The target is a DUF6680 family protein from Bradyrhizobium.

Target sequence: MEGFREKNARRLTIFRTLMATRATNQSPAHVEALNAAPIDFYKDKQVMDAWEEYFMHLTSEPGNNPTWGPRRVDLFVKLLALIGAKVGYDFNVAQMNRIYFPNGRSRHR

Starting antibody Fv, with its heavy (HC) and light (LC) chains each numbered sequentially: VH: EVQLVESGGGLIQPGGSLRLSCAASGLTVSKYYMSWVRQAPGKGLEWVSVIDYDGDTEYADSVKGRFTISRDNSKNTLYLQMNSLRAEDTAVYYCAREGFGLSSWGQGTLVTVSS VL: DIQMTQSPSSLSASVGDRVTITCQASQDISDYLNWYQQKPGKAPKLLIYDASNLHTGVPSRFSGSGSGTDFTFTISSLQPEDIATYYCQQNLDGVVTFGQGTRLEIK

Predicted starting complex, target first:
């Protein structure tokens, strides 16, 4: 039987990895966390709907579409906010956008 | 604006029971991680319990088996049922909402366990 | 459980001083450490989350740094209203522990 710590640790890992790699969405860590989300959240319709919308966008061709990049960010922020709420991270979309768009540098450790 | 108001504290003898309430406004308690944190007089903060979005719970070892966290979504209220109370449970009890850290706190309710 | 040790347990400083408080975890907690301020008779107040991020409305004289096991909280120029007890708190996996607290007083 899975306990609180085990479940919470897996879900927190997904969220925290997506946050840490938000500027490097093609990195192996980001892709792994994104692919793990359906396994841990498959019964959550809101999370799964947002996940599918983001995933479908990632697999589409950007071409010369000027809104492809901004839409990717919007879909990712929506997904991240929904997963965040489920793991005890609560912030609005405006705070999420501020966190998501750092200057492209890694956080200090 | 988020407000959390604790109630139900008081004086109780060892072995007794109390139920604490945390009435919330400006948030829906069932949509957030909610915690109880206590502070004995003159002492530091001690985490007591958490209930997550799914309704799963965890407890500090010092209260496990004696305390139960729960919520009533129709009343937007968090509860802490405290049984088999001991003198060392004497503290101010706070409810708090998780966000990026424990970002919203009530003002606390005092529980005194004494003969 | 993860033990959090704060240093010092108490300190006195003058207005305008740089104040530093440290927190050490018994195991690697990455940067999942928060800092709180508590004034007498009041509930705690979140200052810093995830080691270095200021909570909304917190003055810029407060800062935090560190990762792994060693963390530092700094007040760059102490103000009279900063008299309080300060706590660190880890949240690696949803089970929380606090440090024992640091009481800060003005000389």
């Amino acid at each position: 039987m899975e306990g609180f710590r085990e479940k919470n640790a897996r879900r927190l890992t997904i969220f925290r990895t997506l946050m840490a790699t938000r500027a490097t969405n093609q990195s192996p860590a980001h892709v792994e966390a994104l692919n793990a989300a359906p396994i841990d959240f498959y019964k959550d319709k809101q999370v799964m709907d947002a996940w599918e919308e983001y995933f479908m966008h990632l697999t589409s061709e950007p071409g010369n579409n000027p809104t492809w990049g901004p839409r990717r960010v919007d879909l990712f922020v929506k997904l991240l906010a929904l997963i965040g709420a489920k793991v005890g991270y609560d912030f609005n979309v405006a705070q999420m956008n501020r966190i998501y768009f750092p200057n492209g540098r890694s956080r200090h450790r | 604006e988020v407000q959390l108001v604790e109630s139900g504290g008081g004086l109780i003898q060892p072995g007794g029971s109390l139920r604490l309430s945390c009435a919330a406004s400006g948030l829906t308690v069932s949509k957030y991680y909610m915690s109880w944190v206590r502070q004995a007089p003159g002492k530091g903060l001690e985490w007591v319990s958490v209930i997550d979005y799914d309704g799963d719970t965890e407890y500090a070892d010092s209260v496990k088996g004696r305390f139960t966290i729960s919520r009533d979504n129709s009343k937007n209220t968090l509860y802490l049922q405290m049984n088999s109370l001991r003198a060392e449970d004497t503290a101010v009890y706070y409810c708090a909402r998780e966000g990026f850290g424990l970002s919203s706190w009530g003002q606390g309710t005092l529980v005194t366990v004494s003969s | 459980d993860i033990q959090m040790t704060q240093s010092p347990s108490s300190l006195s400083a003058s207005v305008g001083d740089r104040v530093t408080i440290t927190c050490q975890a018994s195991q690697d907690i990455s940067d999942y450490l928060n800092w709180y301020q508590q004034k007498p008779g009041k509930a705690p107040k979140l200052l810093i989350y995830d080691a270095s991020n200021l909570h909304t409305g917190v003055p810029s004289r407060f800062s935090g740094s560190g990762s792994g096991t060693d963390f530092t909280f700094t007040i760059s120029s102490l103000q009279p209203e900063d008299i309080a007890t300060y706590y660190c708190q880890q949240n690696l996996d949803g089970v929380v522990t606090f440090g024992q607290g640091t009481r800060l007083e003005i000389k």

Every structure and outcome here is a model's prediction, not an experimental measurement.

## Step 1: LC 50 and 93

Would LC D50I with LC D93Q tighten or loosen the grip on the target?

Prediction: Loosen it greatly. In the starting design, our first working design, LC D50 grazes target Y89 and the backbone of LC D93 hydrogen-bonds to target N8. The variant cannot be placed reliably. Both changes remove a negative charge, which may matter on a target surface rich in arginine and lysine.

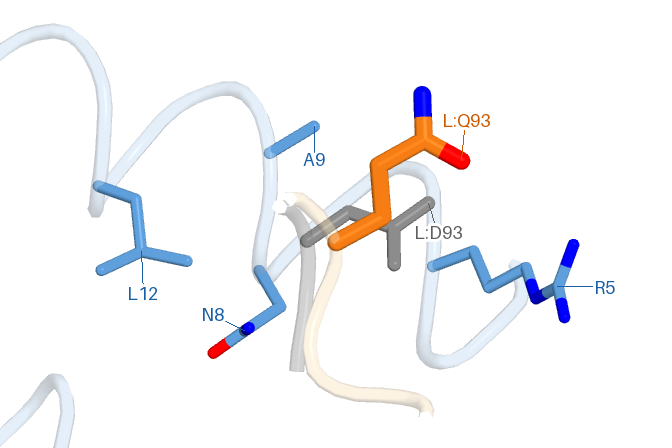
LC D93Q overlaid on the earlier pose near target R5, N8, A9 and L12, with the old side chain gray, the new one orange and target residues blue. Each close-up shows one of several predicted models, with close polar atoms joined by dashes; only those that persist from model to model count as bonds in the text.

## Step 2: LC 31 and 32

Can LC D31Y with LC Y32E be regarded as beneficial for engaging the target?

Prediction: No, it is strongly detrimental, and no convincing pose emerges. LC D31 has no regular partner, but LC Y32 rests against target R16. Glutamate offers that arginine an opposite charge while giving up a flat ring, perhaps the more useful feature.

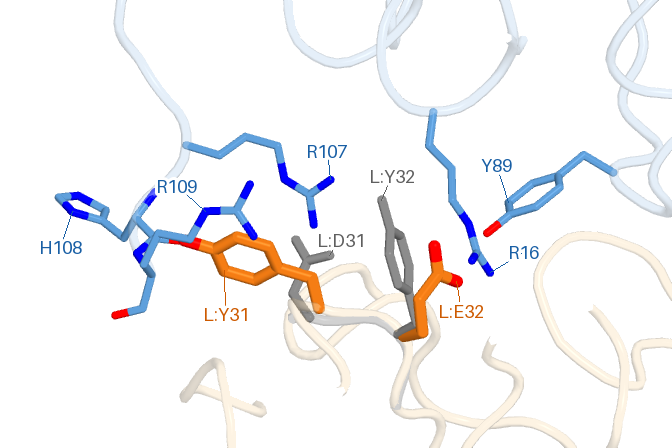
LC Y32E and D31Y overlaid on the earlier pose, with target R16, Y89 and R107.

## Step 3: LC 30 and 92

What is the net effect on binding of LC S30D with LC L92Y?

Prediction: A large net loss. LC S30 makes no lasting contact, and LC L92 hydrogen-bonds to target R16 through its backbone. Tyrosine could make that bond too, so these contacts do not explain why the pose becomes uncertain.

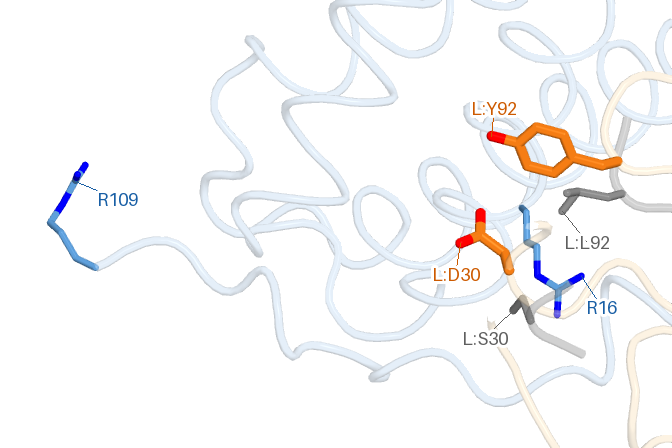
LC L92Y and S30D with target R16 and R109.

## Step 4: LC 49 and 94

Would LC Y49F with LC G94H tighten or loosen the hold?

Prediction: Loosen it sharply, leaving no dependable pose. Framework residue LC Y49 only brushes target I99, while LC G94 sits close to target F4, N8 and L12. Histidine may crowd that helix or disturb a loop shape that relies on glycine.

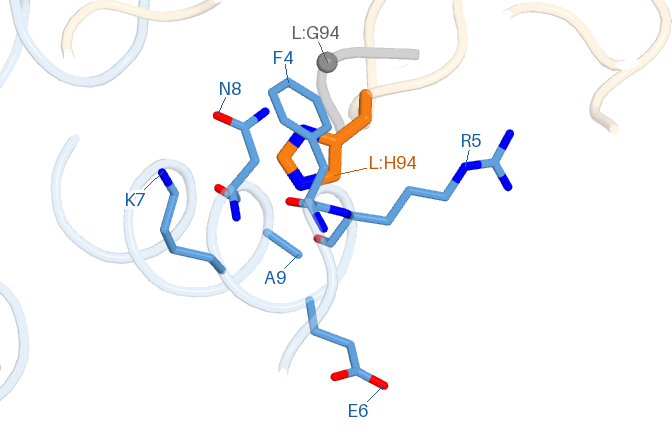
LC G94H overlaid on the earlier pose, with target F4, R5 and N8.

## Step 5: HC 32 and 52

Is HC Y32F with HC D52E beneficial for engagement?

Prediction: No, it is highly detrimental. HC Y32 lies against target D90, and HC D52 contacts target F4 and forms a salt bridge with target K7. Dropping a hydroxyl and lengthening an acid look conservative, yet the pose becomes unreliable, suggesting that at least one site needs precise geometry.

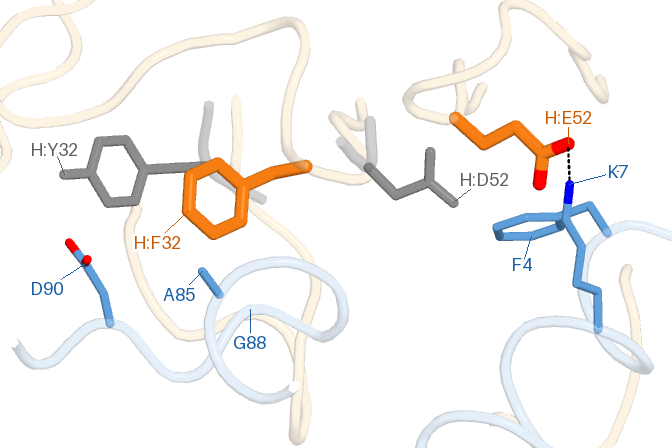
HC D52E and Y32F with target F4, K7 and D90.

## Step 6: HC 97 and LC 50

What is the net effect of HC R97N with LC D50E?

Prediction: A net loss, with no clear pose. HC R97 forms a salt bridge with target D90, which a short, neutral asparagine cannot replace. That seems a likelier cause than extending LC D50, which only skims target Y89.

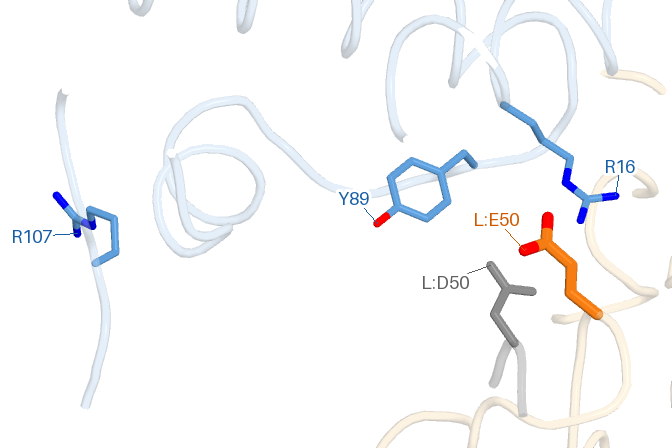
LC D50E with target R16, Y89 and R107.

## Step 7: LC 53 and 93

Would LC N53T with LC D93E tighten or loosen the grip?

Prediction: Loosen it considerably, with no settled pose. LC N53 hardly reaches target R107, while LC D93 holds target N8 through its backbone. Glutamate keeps the charge that step 1 removed, so side-chain length may matter at LC 93, although neither step changes it alone.

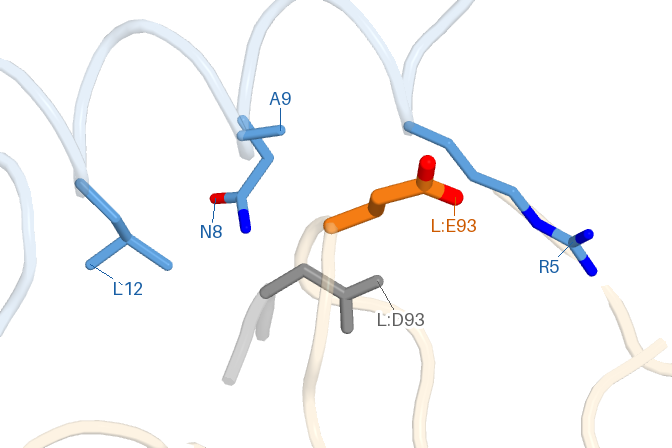
LC D93E with target R5, N8, A9 and L12.

## Step 8: HC 53 and LC 32

Can HC Y53S with LC Y32W be counted as beneficial?

Prediction: Yes, it is beneficial. HC Y53 lay against target K86 and hydrogen-bonded to it, whereas the small serine bonds to that residue's backbone. LC W32 keeps the contact with target R16, and its broader ring plausibly suits arginine's flat, charged end.

Elsewhere, HC Y32 gains a hydrogen bond to target D90, HC D52 gains one to target N8, and HC D56 meets target F4. HC Y33 lets go of target K86, and HC R97 loses its salt bridge. Both changes enter the working design.

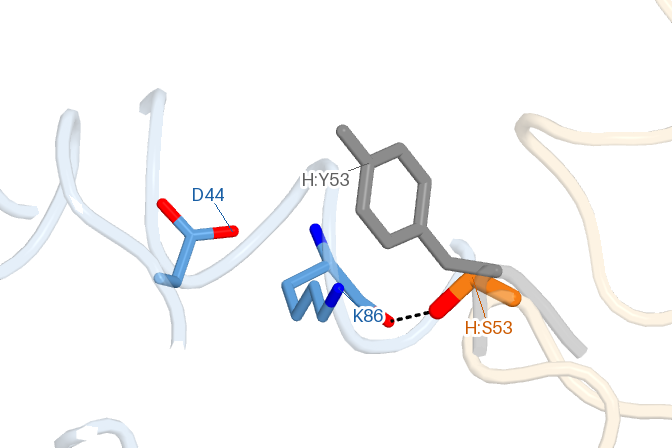
HC Y53S with target D44 and K86.

## Step 9: HC 57 and LC 32

What is the net effect of HC T57I with LC W32E?

Prediction: A net loss. HC 57 only grazes target F4 either way. LC E32 still touches target R16 and adds a salt bridge, but HC D52 loses its bond to target N8 and LC D93 slips off target A9. As in step 2, a ring seems to serve this arginine better than an acid.

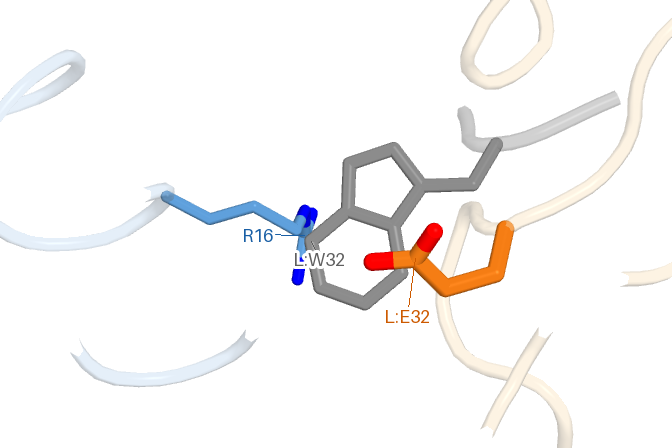
LC W32E with target R16.

## Step 10: HC 32 and 33

Would HC Y32F with HC Y33D tighten or loosen the hold?

Prediction: Loosen it severely, and the pose becomes doubtful. Phenylalanine cannot make the hydrogen bond from HC Y32 to target D90. HC Y33 bonds to target N8 and covers target V87 and G88, an uncharged patch that a small acid probably fills poorly.

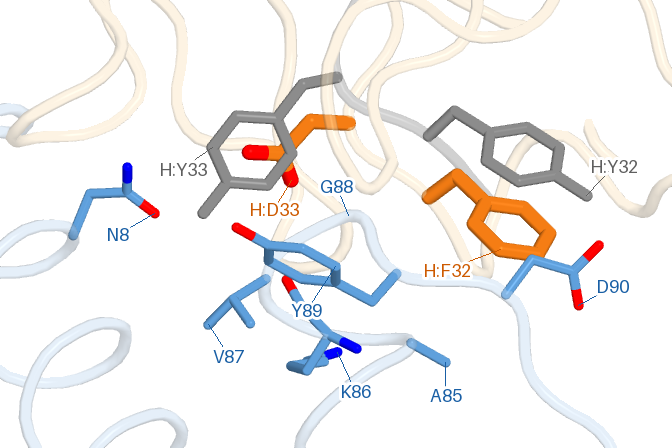
HC Y33D and Y32F with target N8, V87, G88 and D90.

## Step 11: HC 32 and 33 again

Is HC Y32R with HC Y33W beneficial for engagement?

Prediction: Yes, it is beneficial. HC R32 replaces a hydrogen bond to target D90 with a salt bridge. HC W33 gives up the hydrogen bond to target N8 but still covers N8, V87 and G88, reaches target F4 and bonds to the backbone of target K86.

HC R97 also regains its bridge to target D90, HC E98 settles against target G88, and LC D50 hydrogen-bonds to target Y89. Matching charge and wider coverage may both help, and the working design takes both changes.

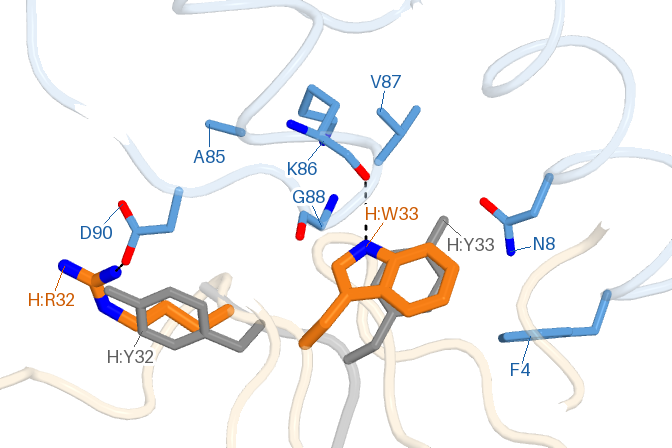
HC Y33W and Y32R with target F4, N8, K86, V87, G88 and D90.

## Step 12: HC 33 and 97

What is the net effect of HC W33N with HC R97K?

Prediction: A net loss. HC K97 preserves the salt bridge to target D90, and both it and HC R32 now press against that residue. HC N33, however, keeps only target G88 of the tryptophan's partners. That shrunken footprint is the likely cost.

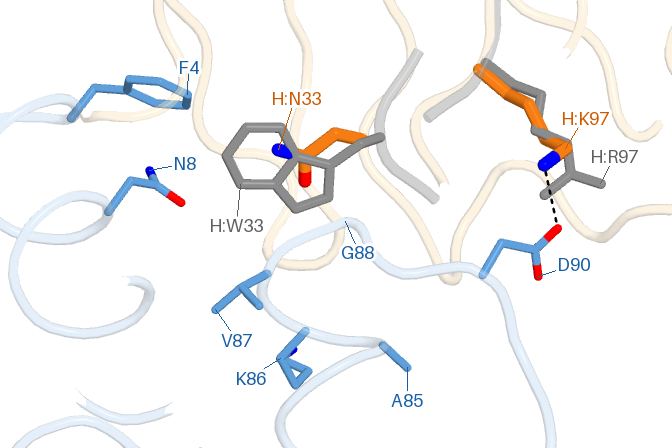
HC W33N and R97K with target F4, N8, V87, G88 and D90.

## Step 13: HC 98 and 99

Would HC E98V with HC G99D tighten or loosen the grip?

Prediction: Tighten it. HC V98 makes less contact with target G88 than glutamate did. Where HC G99 only skimmed the target loop, aspartate nestles against target D90 and hydrogen-bonds to its backbone, while HC F100 gains a backbone-to-backbone bond with target G88.

Two neighboring acids might be expected to repel, but the backbone bond and the nearby arginines HC R32 and R97 may compensate. Both changes are carried forward.

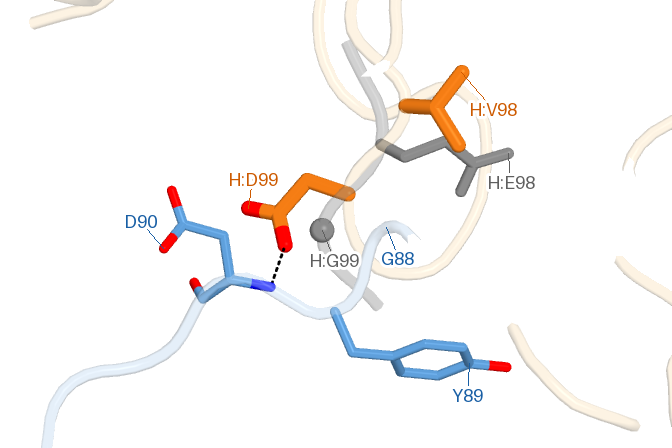
HC G99D and E98V with target G88, Y89 and D90.

## Step 14: HC 54 and LC 93

Can HC D54Q with LC D93E be regarded as beneficial?

Prediction: No, it is strongly detrimental. HC D54 forms salt bridges with target K7, R11 and K86, while neutral glutamine manages only hydrogen bonds to the first two. LC E93 keeps aspartate's contacts with target R5 and A9, and both it and HC E58 gain bridges to R5. These apparently cannot make up for removing an acid from a basic cluster.

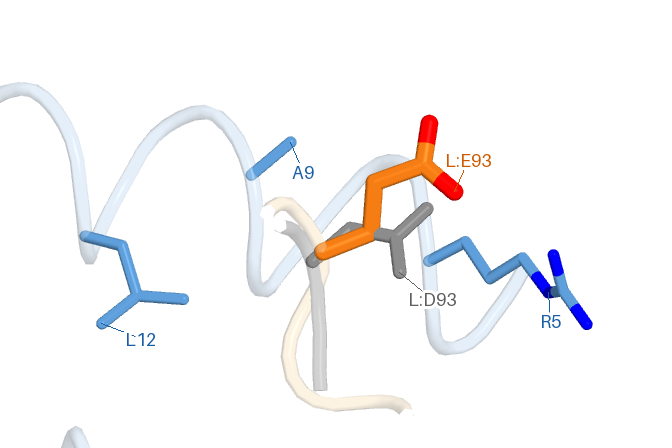
LC D93E with target R5, A9 and L12.

## Step 15: HC 102 and LC 31

What is the net effect of HC L102I with LC D31Y?

Prediction: A net gain. Neither position touches the target consistently, before or after. However, LC L92 regains its backbone bond to target R16 and LC D93 forms a salt bridge with target R5, so the effect may be indirect, through loop positioning. Both changes join the working design, which also suggests that LC Y32E was the problem in step 2.

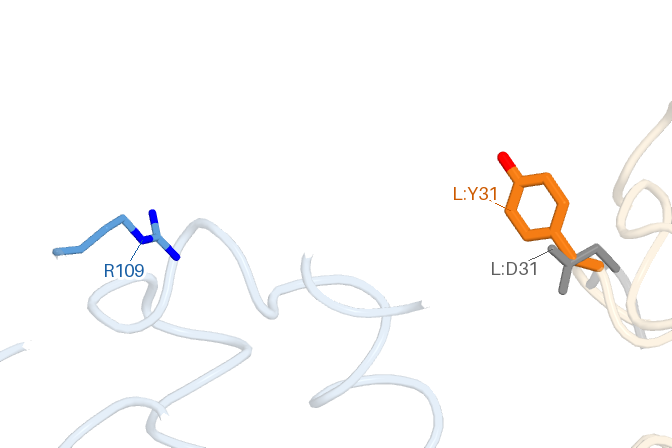
LC D31Y with target R109.

## Step 16: HC 56 and LC 94

Would HC D56N with LC G94R tighten or loosen the hold?

Prediction: Loosen it greatly, leaving no trustworthy pose. Asparagine cannot keep the salt bridge from HC D56 to target K7. LC G94 lies just beside target F4 and L12, and arginine, like histidine before it, may be too bulky there.

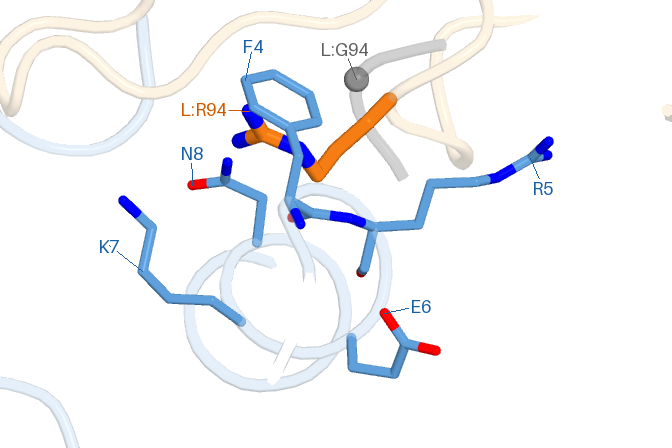
LC G94R overlaid on the earlier pose, with target F4, R5, K7 and N8.

## What this target wants

The best design comes from step 15 and carries HC Y32R, Y33W, Y53S, E98V, G99D and L102I, plus LC D31Y and Y32W. It is predicted to bind far better than the start, with a confidently modelled interface.

Final sequence: VH: EVQLVESGGGLIQPGGSLRLSCAASGLTVSKRWMSWVRQAPGKGLEWVSVIDSDGDTEYADSVKGRFTISRDNSKNTLYLQMNSLRAEDTAVYYCARVDFGISSWGQGTLVTVSS VL: DIQMTQSPSSLSASVGDRVTITCQASQDISYWLNWYQQKPGKAPKLLIYDASNLHTGVPSRFSGSGSGTDFTFTISSLQPEDIATYYCQQNLDGVVTFGQGTRLEIK

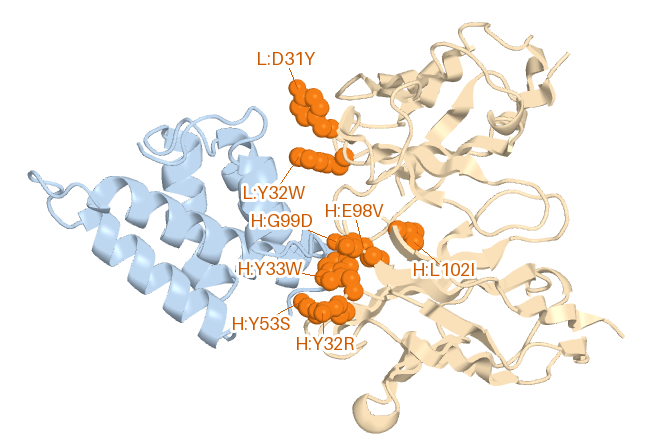
The final complex, with the target pale blue, the binder pale orange and side chains that differ from the start as orange spheres.

Changes came in pairs, so each position's contribution is an inference. The predictions favor aspartates at HC 52, 54 and 56 facing the basic cluster of target K7, R11 and K86, with LC D1 and D93 meeting target R5. Target D90 calls for positive charge, supplied by HC R32 and R97.

Large rings are favored at HC 33, across target F4, N8, V87 and G88, at HC 100, against target Y89 and F91, and at LC 32, against target R16. HC V50 and LC V95 add nonpolar cover for target F4. Short polar side chains at HC 53 and 99 reach the backbone of target K86 and D90.

The predictions argue against neutralizing HC D54 or D56, shrinking HC 33, putting phenylalanine at HC 32 or an acid at LC 32, lengthening LC D93, or replacing LC G94 with something bulky.